An antibody Fv against a sigma-70 region 1.2 domain protein

The target is a sigma-70 region 1.2 domain-containing protein from an Acidimicrobiaceae bacterium. Sigma-70 factors guide bacterial RNA polymerase to promoters. The binder is an antibody Fv, one heavy and one light variable domain, and residues are numbered straight along each chain as shown.

Target sequence: MSRAMTDTLTLYLDEIGKHPLLTKEDETRLSDQIRKGQEASAQMETGAYRDLAELEKLERLVKKADRAKEKFILGNLRLVVSVAKKYPITGSLELEDLIQEGNVGL

Starting design: VH: EVQLVESGGGLVQPGRSLRLSCAASGFDFDDYIMHWARQVPGKGLEWVSGITSDGRVKEYADSVKGRFAMSRDNAKNSLYLEMNSLRTEDTALYYCAKNGDPEYEDDYVGMDVWGQGTTVTVSS VL: DIQMTQSPSSLSASVGDRVTITCRASQSISNGLSWYQQKPGKAPKLLINSASSLQSGVPPWFSGSGSGTDFTLTISSLQPEDFATYYCQQVYTLSATFGQGTKVEIK

A model of the two together, with the target as the first chain:
Amino acid sequence: MSRAMTDTLTLYLDEIGKHPLLTKEDETRLSDQIRKGQEASAQMETGAYRDLAELEKLERLVKKADRAKEKFILGNLRLVVSVAKKYPITGSLELEDLIQEGNVGL
Amino acid sequence: EVQLVESGGGLVQPGRSLRLSCAASGFDFDDYIMHWARQVPGKGLEWVSGITSDGRVKEYADSVKGRFAMSRDNAKNSLYLEMNSLRTEDTALYYCAKNGDPEYEDDYVGMDVWGQGTTVTVSS
Amino acid sequence: DIQMTQSPSSLSASVGDRVTITCRASQSISNGLSWYQQKPGKAPKLLINSASSLQSGVPPWFSGSGSGTDFTLTISSLQPEDFATYYCQQVYTLSATFGQGTKVEIK
Repeated sequence: MSRAMTDTLTLYLDEIGKHPLLTKEDETRLSDQIRKGQEASAQMETGAYRDLAELEKLERLVKKADRAKEKFILGNLRLVVSVAKKYPITGSLELEDLIQEGNVGL
Repeated sequence: EVQLVESGGGLVQPGRSLRLSCAASGFDFDDYIMHWARQVPGKGLEWVSGITSDGRVKEYADSVKGRFAMSRDNAKNSLYLEMNSLRTEDTALYYCAKNGDPEYEDDYVGMDVWGQGTTVTVSS
Repeated sequence: DIQMTQSPSSLSASVGDRVTITCRASQSISNGLSWYQQKPGKAPKLLINSASSLQSGVPPWFSGSGSGTDFTLTISSLQPEDFATYYCQQVYTLSATFGQGTKVEIK
């Protein structure tokens, strides 16, 4: 493994570690926000709104859902890294695989 | 400083196409509904089209529907109007305009920032 | 589309006059109406949102009123700088149509 690859991985892990781990309550709240954003997107696409004020409310729900998706992804990556560090065992080879599996699971 | 700068106007023959651009600066472009409006010299203002902040909902005046296509590129802070099948009636000064911020969530607000406009002349 | 009918199309007035411009929507738009001022060679300037809310920097002799379908812009004491064309615009929907304008000229 080159020095550049190790430094890049270290920076990546440090950046992920700045984000808080998700609680069960966080996951429920974020999942609800994501679902509401999907519903708002469908309403925008079908024209299911009466006026501009309602349309702007739908836009805000979509934006909140996008931020919720980002928090959900980063929280899951933090969990994957936390688990990977707990089992540092035989496998620097497995750390990258675990991170990739966590990324795919998102 | 909030600015909108239109470009791409010119002289074209009827039936041809033209693409207008609007460069935005000094505000978070991806937070705002944007509009095109036009004005024949010495005549009234005409709303042309509007687009939501993420670009998914668009509306057009009946006079241009099916011929004009509005789009935005939020990464470039740019608004576009593709004008196809141009007619002499489309001759105007074209303005780019930013929708304002509502003070309260259920307020209705107009266009608080306008560009100087770009001239489109459709003539044989 | 919601049609906006503005009246009168033009008027002549003297400095100090009270000027009233009306705007009627083809259907109810709640208070979703904006007023603009435009001087020759310039882009429109937003004066009033939500039928009655004066924008920052707009002189206090401008006021707006109305709801539903009937709206009024009032200039309580016309100043030399107020000779211009005025437009209403419905902003209740994304299809934000304008009235045809009212030109205020010096008598």

All structures and binding effects described here are computed predictions; none has been measured.

In the starting model, the heavy chain does most of the work on a helical, highly charged surface. Heavy D31 forms a salt bridge with target K63, and heavy E105 forms one with target R60. Heavy I33, T52 and V57 cover greasier ground around target M44, L52 and L55, while heavy Y108 reaches target D51 and A53. The light chain adds Y92, against target D51 and L52, and L94, against target L52. One feature looks awkward: heavy D54 sits near target E59, negative beside negative. Each variant below is compared with the working design, the best one so far.

The first variant is heavy R56I, in CDR-H2. The arginine hydrogen-bonds to target S41, packs on target M44 and forms a salt bridge with target E45. Checked in silico, the change looks like a downgrade, so R56 stays. The variant's pose is too uncertain to read new contacts from. A likely reason is that isoleucine, having no charge, cannot pair with E45.

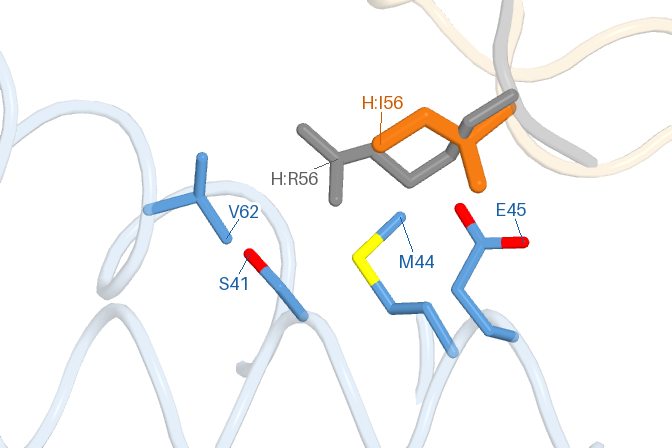
Heavy R56I, with the old side chain in gray, the new one in orange and target S41, M44, E45 and V62 in blue. Each close-up shows one of several predicted models, with close polar atoms joined by dashes; the discussion ignores those that don't recur across predictions.

Next come three changes together, heavy S53A + D54R + N99R. S53 hydrogen-bonds to target E59 through both backbone and side chain, D54 sits near that same glutamate, and N99, in CDR-H3, only grazes target E56. The modelled interface is likely better than the working design's, and all three changes are carried forward. R54 now packs on target E59 and K63 and makes a backbone hydrogen bond to E59, while R99 forms a salt bridge with E56. A53 has little contact. Placing positive charge near acidic residues probably helps, but the trial cannot say which change matters most.

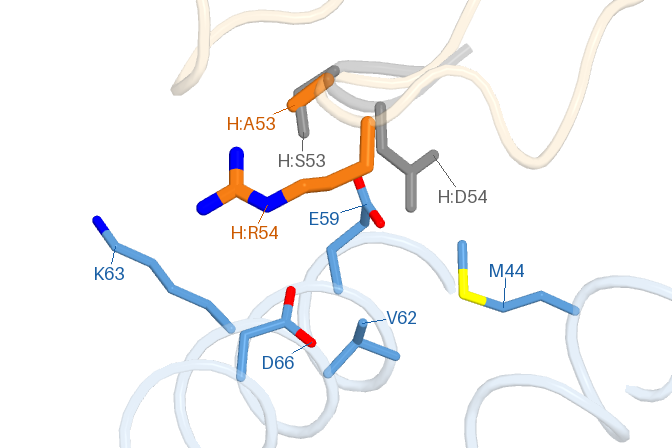
Heavy D54R and S53A, with target M44, E59, V62, K63 and D66.

Heavy R54T tests one of those newcomers. R54 lies against target E59 and K63, with its own positive charge close to the lysine's. Per the model, binding moves neither up nor down, and the working design keeps R54. T54 retains the backbone hydrogen bond to E59 and adds one from its side chain, and neighboring T52 also bonds to E59. These polar contacts may make up for the lost charge.

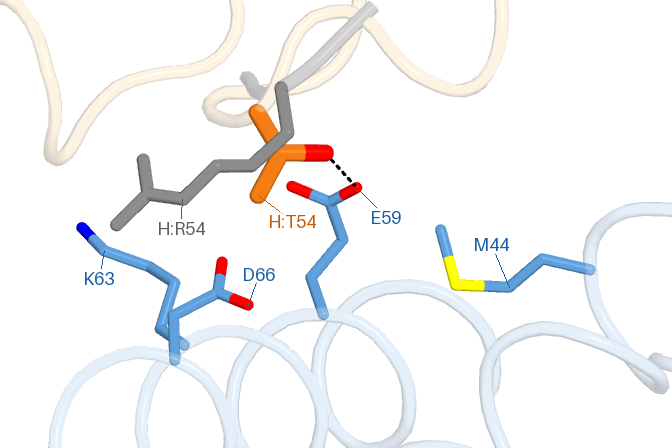
Heavy R54T, with target E59, K63, M44 and D66.

Heavy E105Y, in CDR-H3, replaces a residue that packs on target R60 and forms a salt bridge with it. Per the model, the change probably lowers affinity, and E105 stays. Y105 still packs on R60, but the salt bridge is gone. The likely reason is that tyrosine carries no negative charge to offer the arginine.

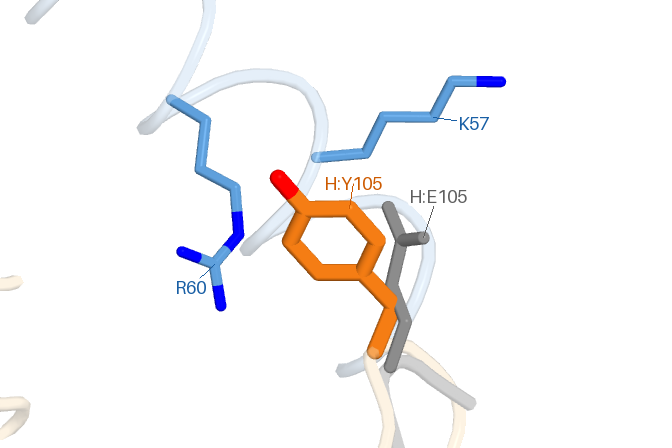
Heavy E105Y, with target K57 and R60.

Heavy I33T is in CDR-H1, where the isoleucine packs on target E56. This variant is a stronger predicted binder than the working design, and T33 is carried forward. T33 hydrogen-bonds to E56, and heavy R54 now forms salt bridges with target E59 and D66. Threonine's polar side chain probably suits a glutamate better than a purely greasy one does.

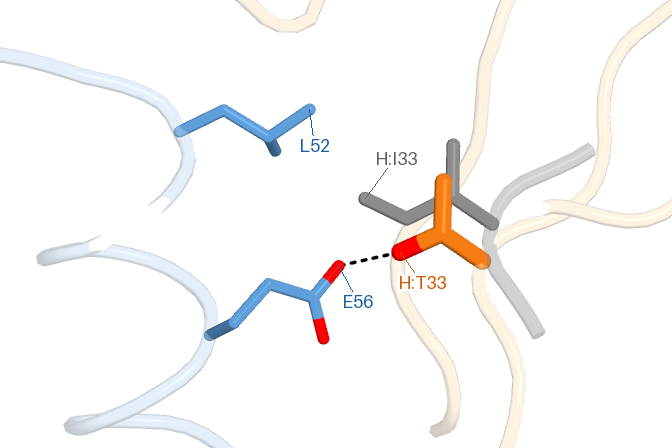
Heavy I33T, with target L52 and E56.

Heavy R99K trades one positive side chain for another. R99 packs on target E56 and forms a salt bridge with it. Checked in silico, this looks like a downgrade, so R99 stays. K99 packs on target L52 and E56 without the salt bridge, and heavy R54 loses its own salt bridge with E59. The lost charge pairing is the likely cause, since net charge is unchanged.

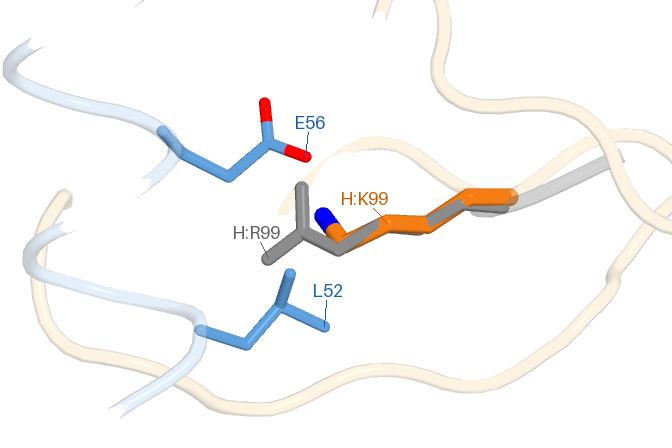
Heavy R99K, with target L52 and E56.

Heavy T52Y puts a large aromatic ring in CDR-H2, where the threonine packs on target M44 and L55. The modelled interface is likely far worse than the working design's, and T52 stays. The whole pose shifts, leaving Y52 only grazing target E56 and R60. Tyrosine is probably too bulky for this spot.

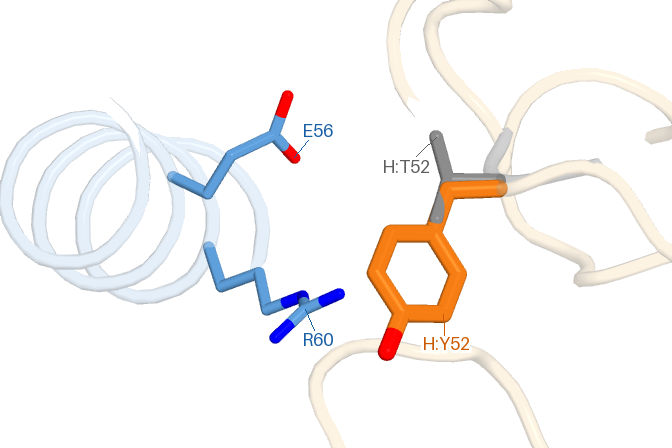
Heavy T52Y, with target E56 and R60.

Heavy D106E lengthens an acidic side chain in CDR-H3 that has only slight contact with target A53. Per the model, binding again moves neither up nor down, and D106 stays. E106 has no steady contact with the target, and heavy E105 loses its contacts with target R60. Those losses would suggest weaker binding, so the contacts do not explain the level result.

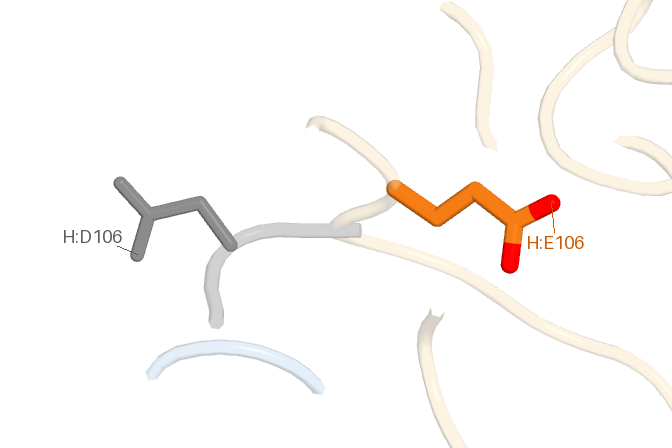
Heavy D106E, with no target residue close enough to be drawn.

Heavy A53H enlarges a small CDR-H2 residue that packs on target E59. Per the model, the change probably lowers affinity by a wide margin, and A53 stays. H53 still packs on E59, but heavy R54 loses its packing and salt bridge there, and heavy T52 leaves target M44. The larger histidine may crowd its neighbors.

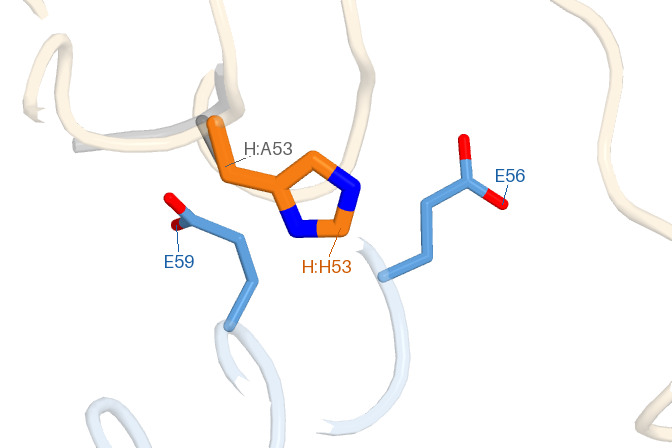
Heavy A53H, with target E56 and E59.

Heavy T33N + V57L + E105D changes three loops at once. T33 hydrogen-bonds to target E56, V57 packs on target M44 and L55, and E105 holds target R60 by packing and a salt bridge. The variant is a far weaker predicted binder, and none of the changes is kept. The pose moves: N33 has no steady contact, L57 packs on target A53, and D105 makes a backbone hydrogen bond to target K57. Losing the R60 salt bridge may contribute, but the blame cannot be divided.

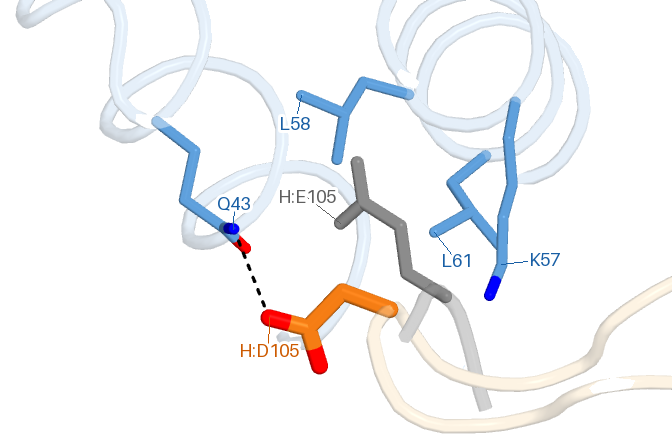
Heavy E105D, with target Q43, K57, L58 and L61.

Heavy Y108N alters the CDR-H3 tyrosine that packs on target D51 and A53 and hydrogen-bonds to D51. Checked in silico, it looks like a severe downgrade, and Y108 stays. No reliable pose emerges, so new contacts cannot be described. Asparagine is smaller and lacks the aromatic ring, which probably costs packing.

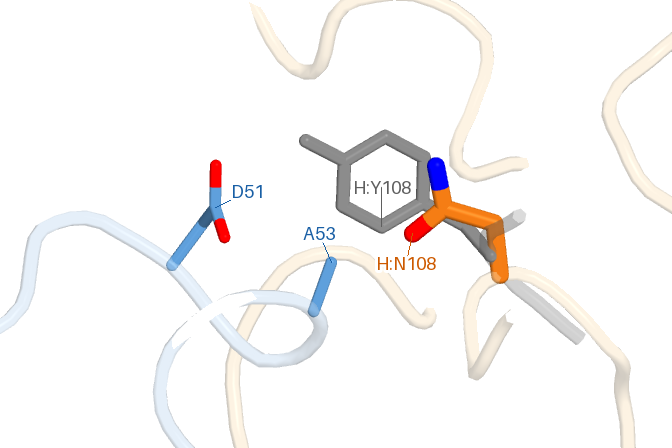
Heavy Y108N, with target D51 and A53.

Light Y92T moves to CDR-L3, where the tyrosine packs on target D51 and shares a backbone-to-backbone hydrogen bond with target L52. The modelled interface is likely far worse, and Y92 stays. T92 keeps the backbone bond but loses the packing on D51, and several heavy-chain contacts rearrange. The missing aromatic bulk is a plausible cause.

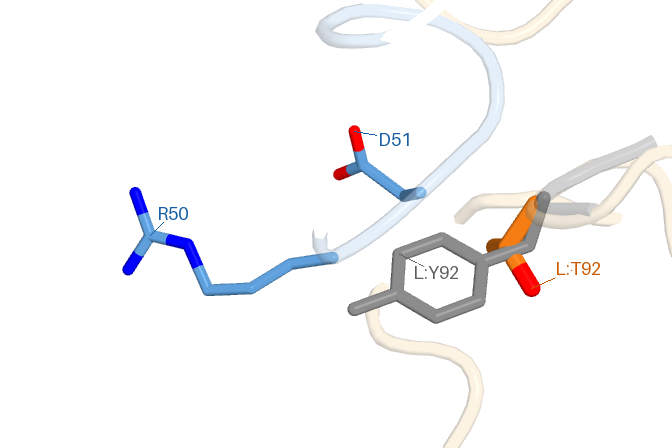
Light Y92T, with target R50 and D51.

Heavy R56I comes up again, now in the altered working design. Here R56 packs on target S41 and M44, with no salt bridge to target E45. Per the model, binding moves upward, and I56 is carried forward. I56 packs on target M44 and V62. With no charge pair left to lose, a greasy side chain probably suits these greasy neighbors better.

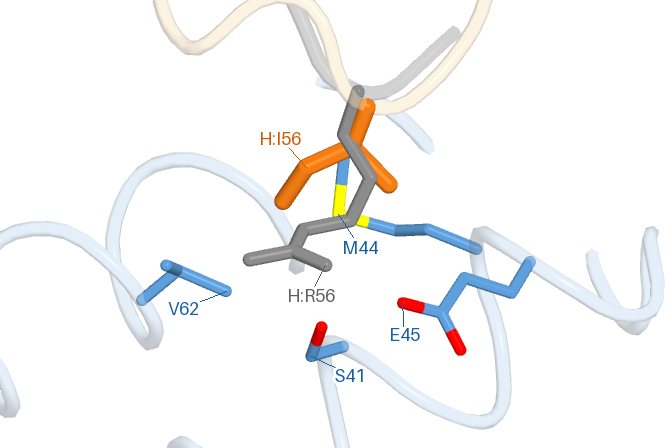
Heavy R56I in the later working design, with target S41, M44, E45 and V62.

Heavy T52R places a long, charged side chain where the threonine packs on target M44 and L55. Per the model, it probably lowers affinity sharply, and T52 stays. The pose is too uncertain to assign contacts. Arginine's size and charge both seem ill suited to this greasy contact.

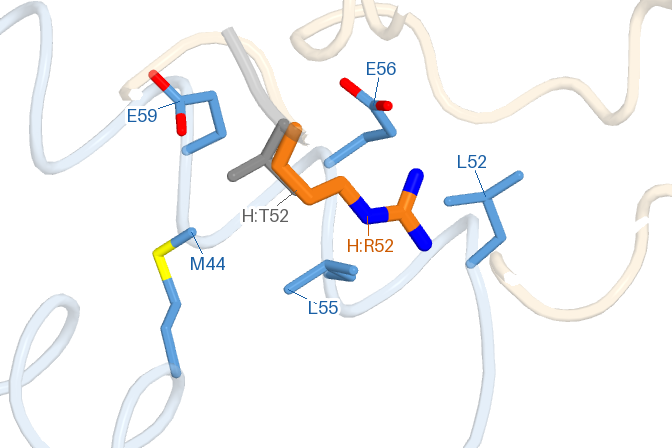
Heavy T52R, with target M44, L52, L55, E56 and E59.

Heavy T33Y + A53S + R54D changes three neighbors. T33 hydrogen-bonds to target E56, A53 packs on target E59, and R54 forms salt bridges with target E59 and D66. This variant is a far weaker predicted binder, and the working design stands. Y33 gains broad packing and a hydrogen bond to E59, and S53 makes a backbone bond there, but D54 now sits beside E59 with like charge. That repulsion may contribute, though the three effects cannot be separated.

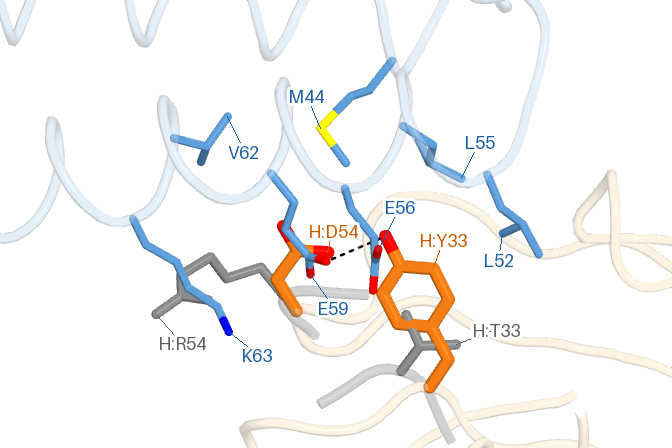
Heavy R54D and T33Y, with target M44, L52, L55, E56, E59, V62 and K63.

The overall best is therefore the design carrying heavy I33T, S53A, D54R, R56I and N99R. It is predicted to bind far better than the starting design.

Final design: VH: EVQLVESGGGLVQPGRSLRLSCAASGFDFDDYTMHWARQVPGKGLEWVSGITARGIVKEYADSVKGRFAMSRDNAKNSLYLEMNSLRTEDTALYYCAKRGDPEYEDDYVGMDVWGQGTTVTVSS VL: DIQMTQSPSSLSASVGDRVTITCRASQSISNGLSWYQQKPGKAPKLLINSASSLQSGVPPWFSGSGSGTDFTLTISSLQPEDFATYYCQQVYTLSATFGQGTKVEIK

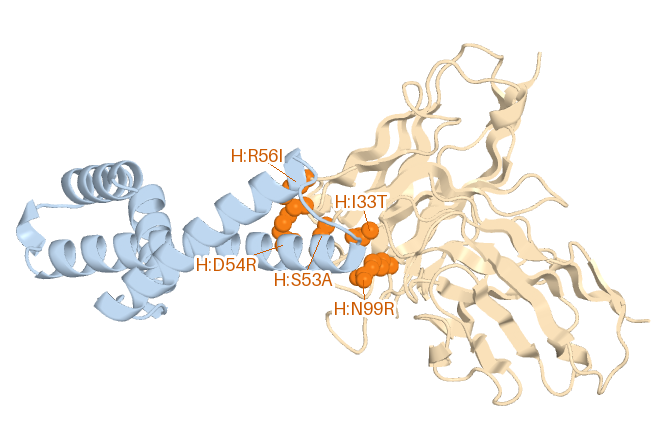
The whole final complex, with the target in pale blue, the binder in pale orange and the side chains that differ from the start as orange spheres.

What does this target want from a binder? The predictions favor matching its charges. Heavy R99 suits target E56 better than lysine does, and heavy E105 suits target R60 better than tyrosine. At heavy 54, arginine and threonine come out level; aspartate, beside target E59, is best avoided, though it was only tested alongside other changes. Heavy 33 favors threonine over isoleucine, while asparagine and tyrosine appeared only in failing groups.

The predictions also favor small residues at heavy 52 and 53: tyrosine or arginine at 52, and histidine at 53, each cost a great deal. Aromatic side chains are favored at heavy 108 and light 92, both against target D51. Heavy 56 depends on context: arginine while it pairs with target E45, isoleucine once that pairing is gone. Heavy 106 tolerates aspartate or glutamate equally. Heavy D31, facing target K63, and light L94, on target L52 and L55, were never varied, so their importance remains an inference from the model.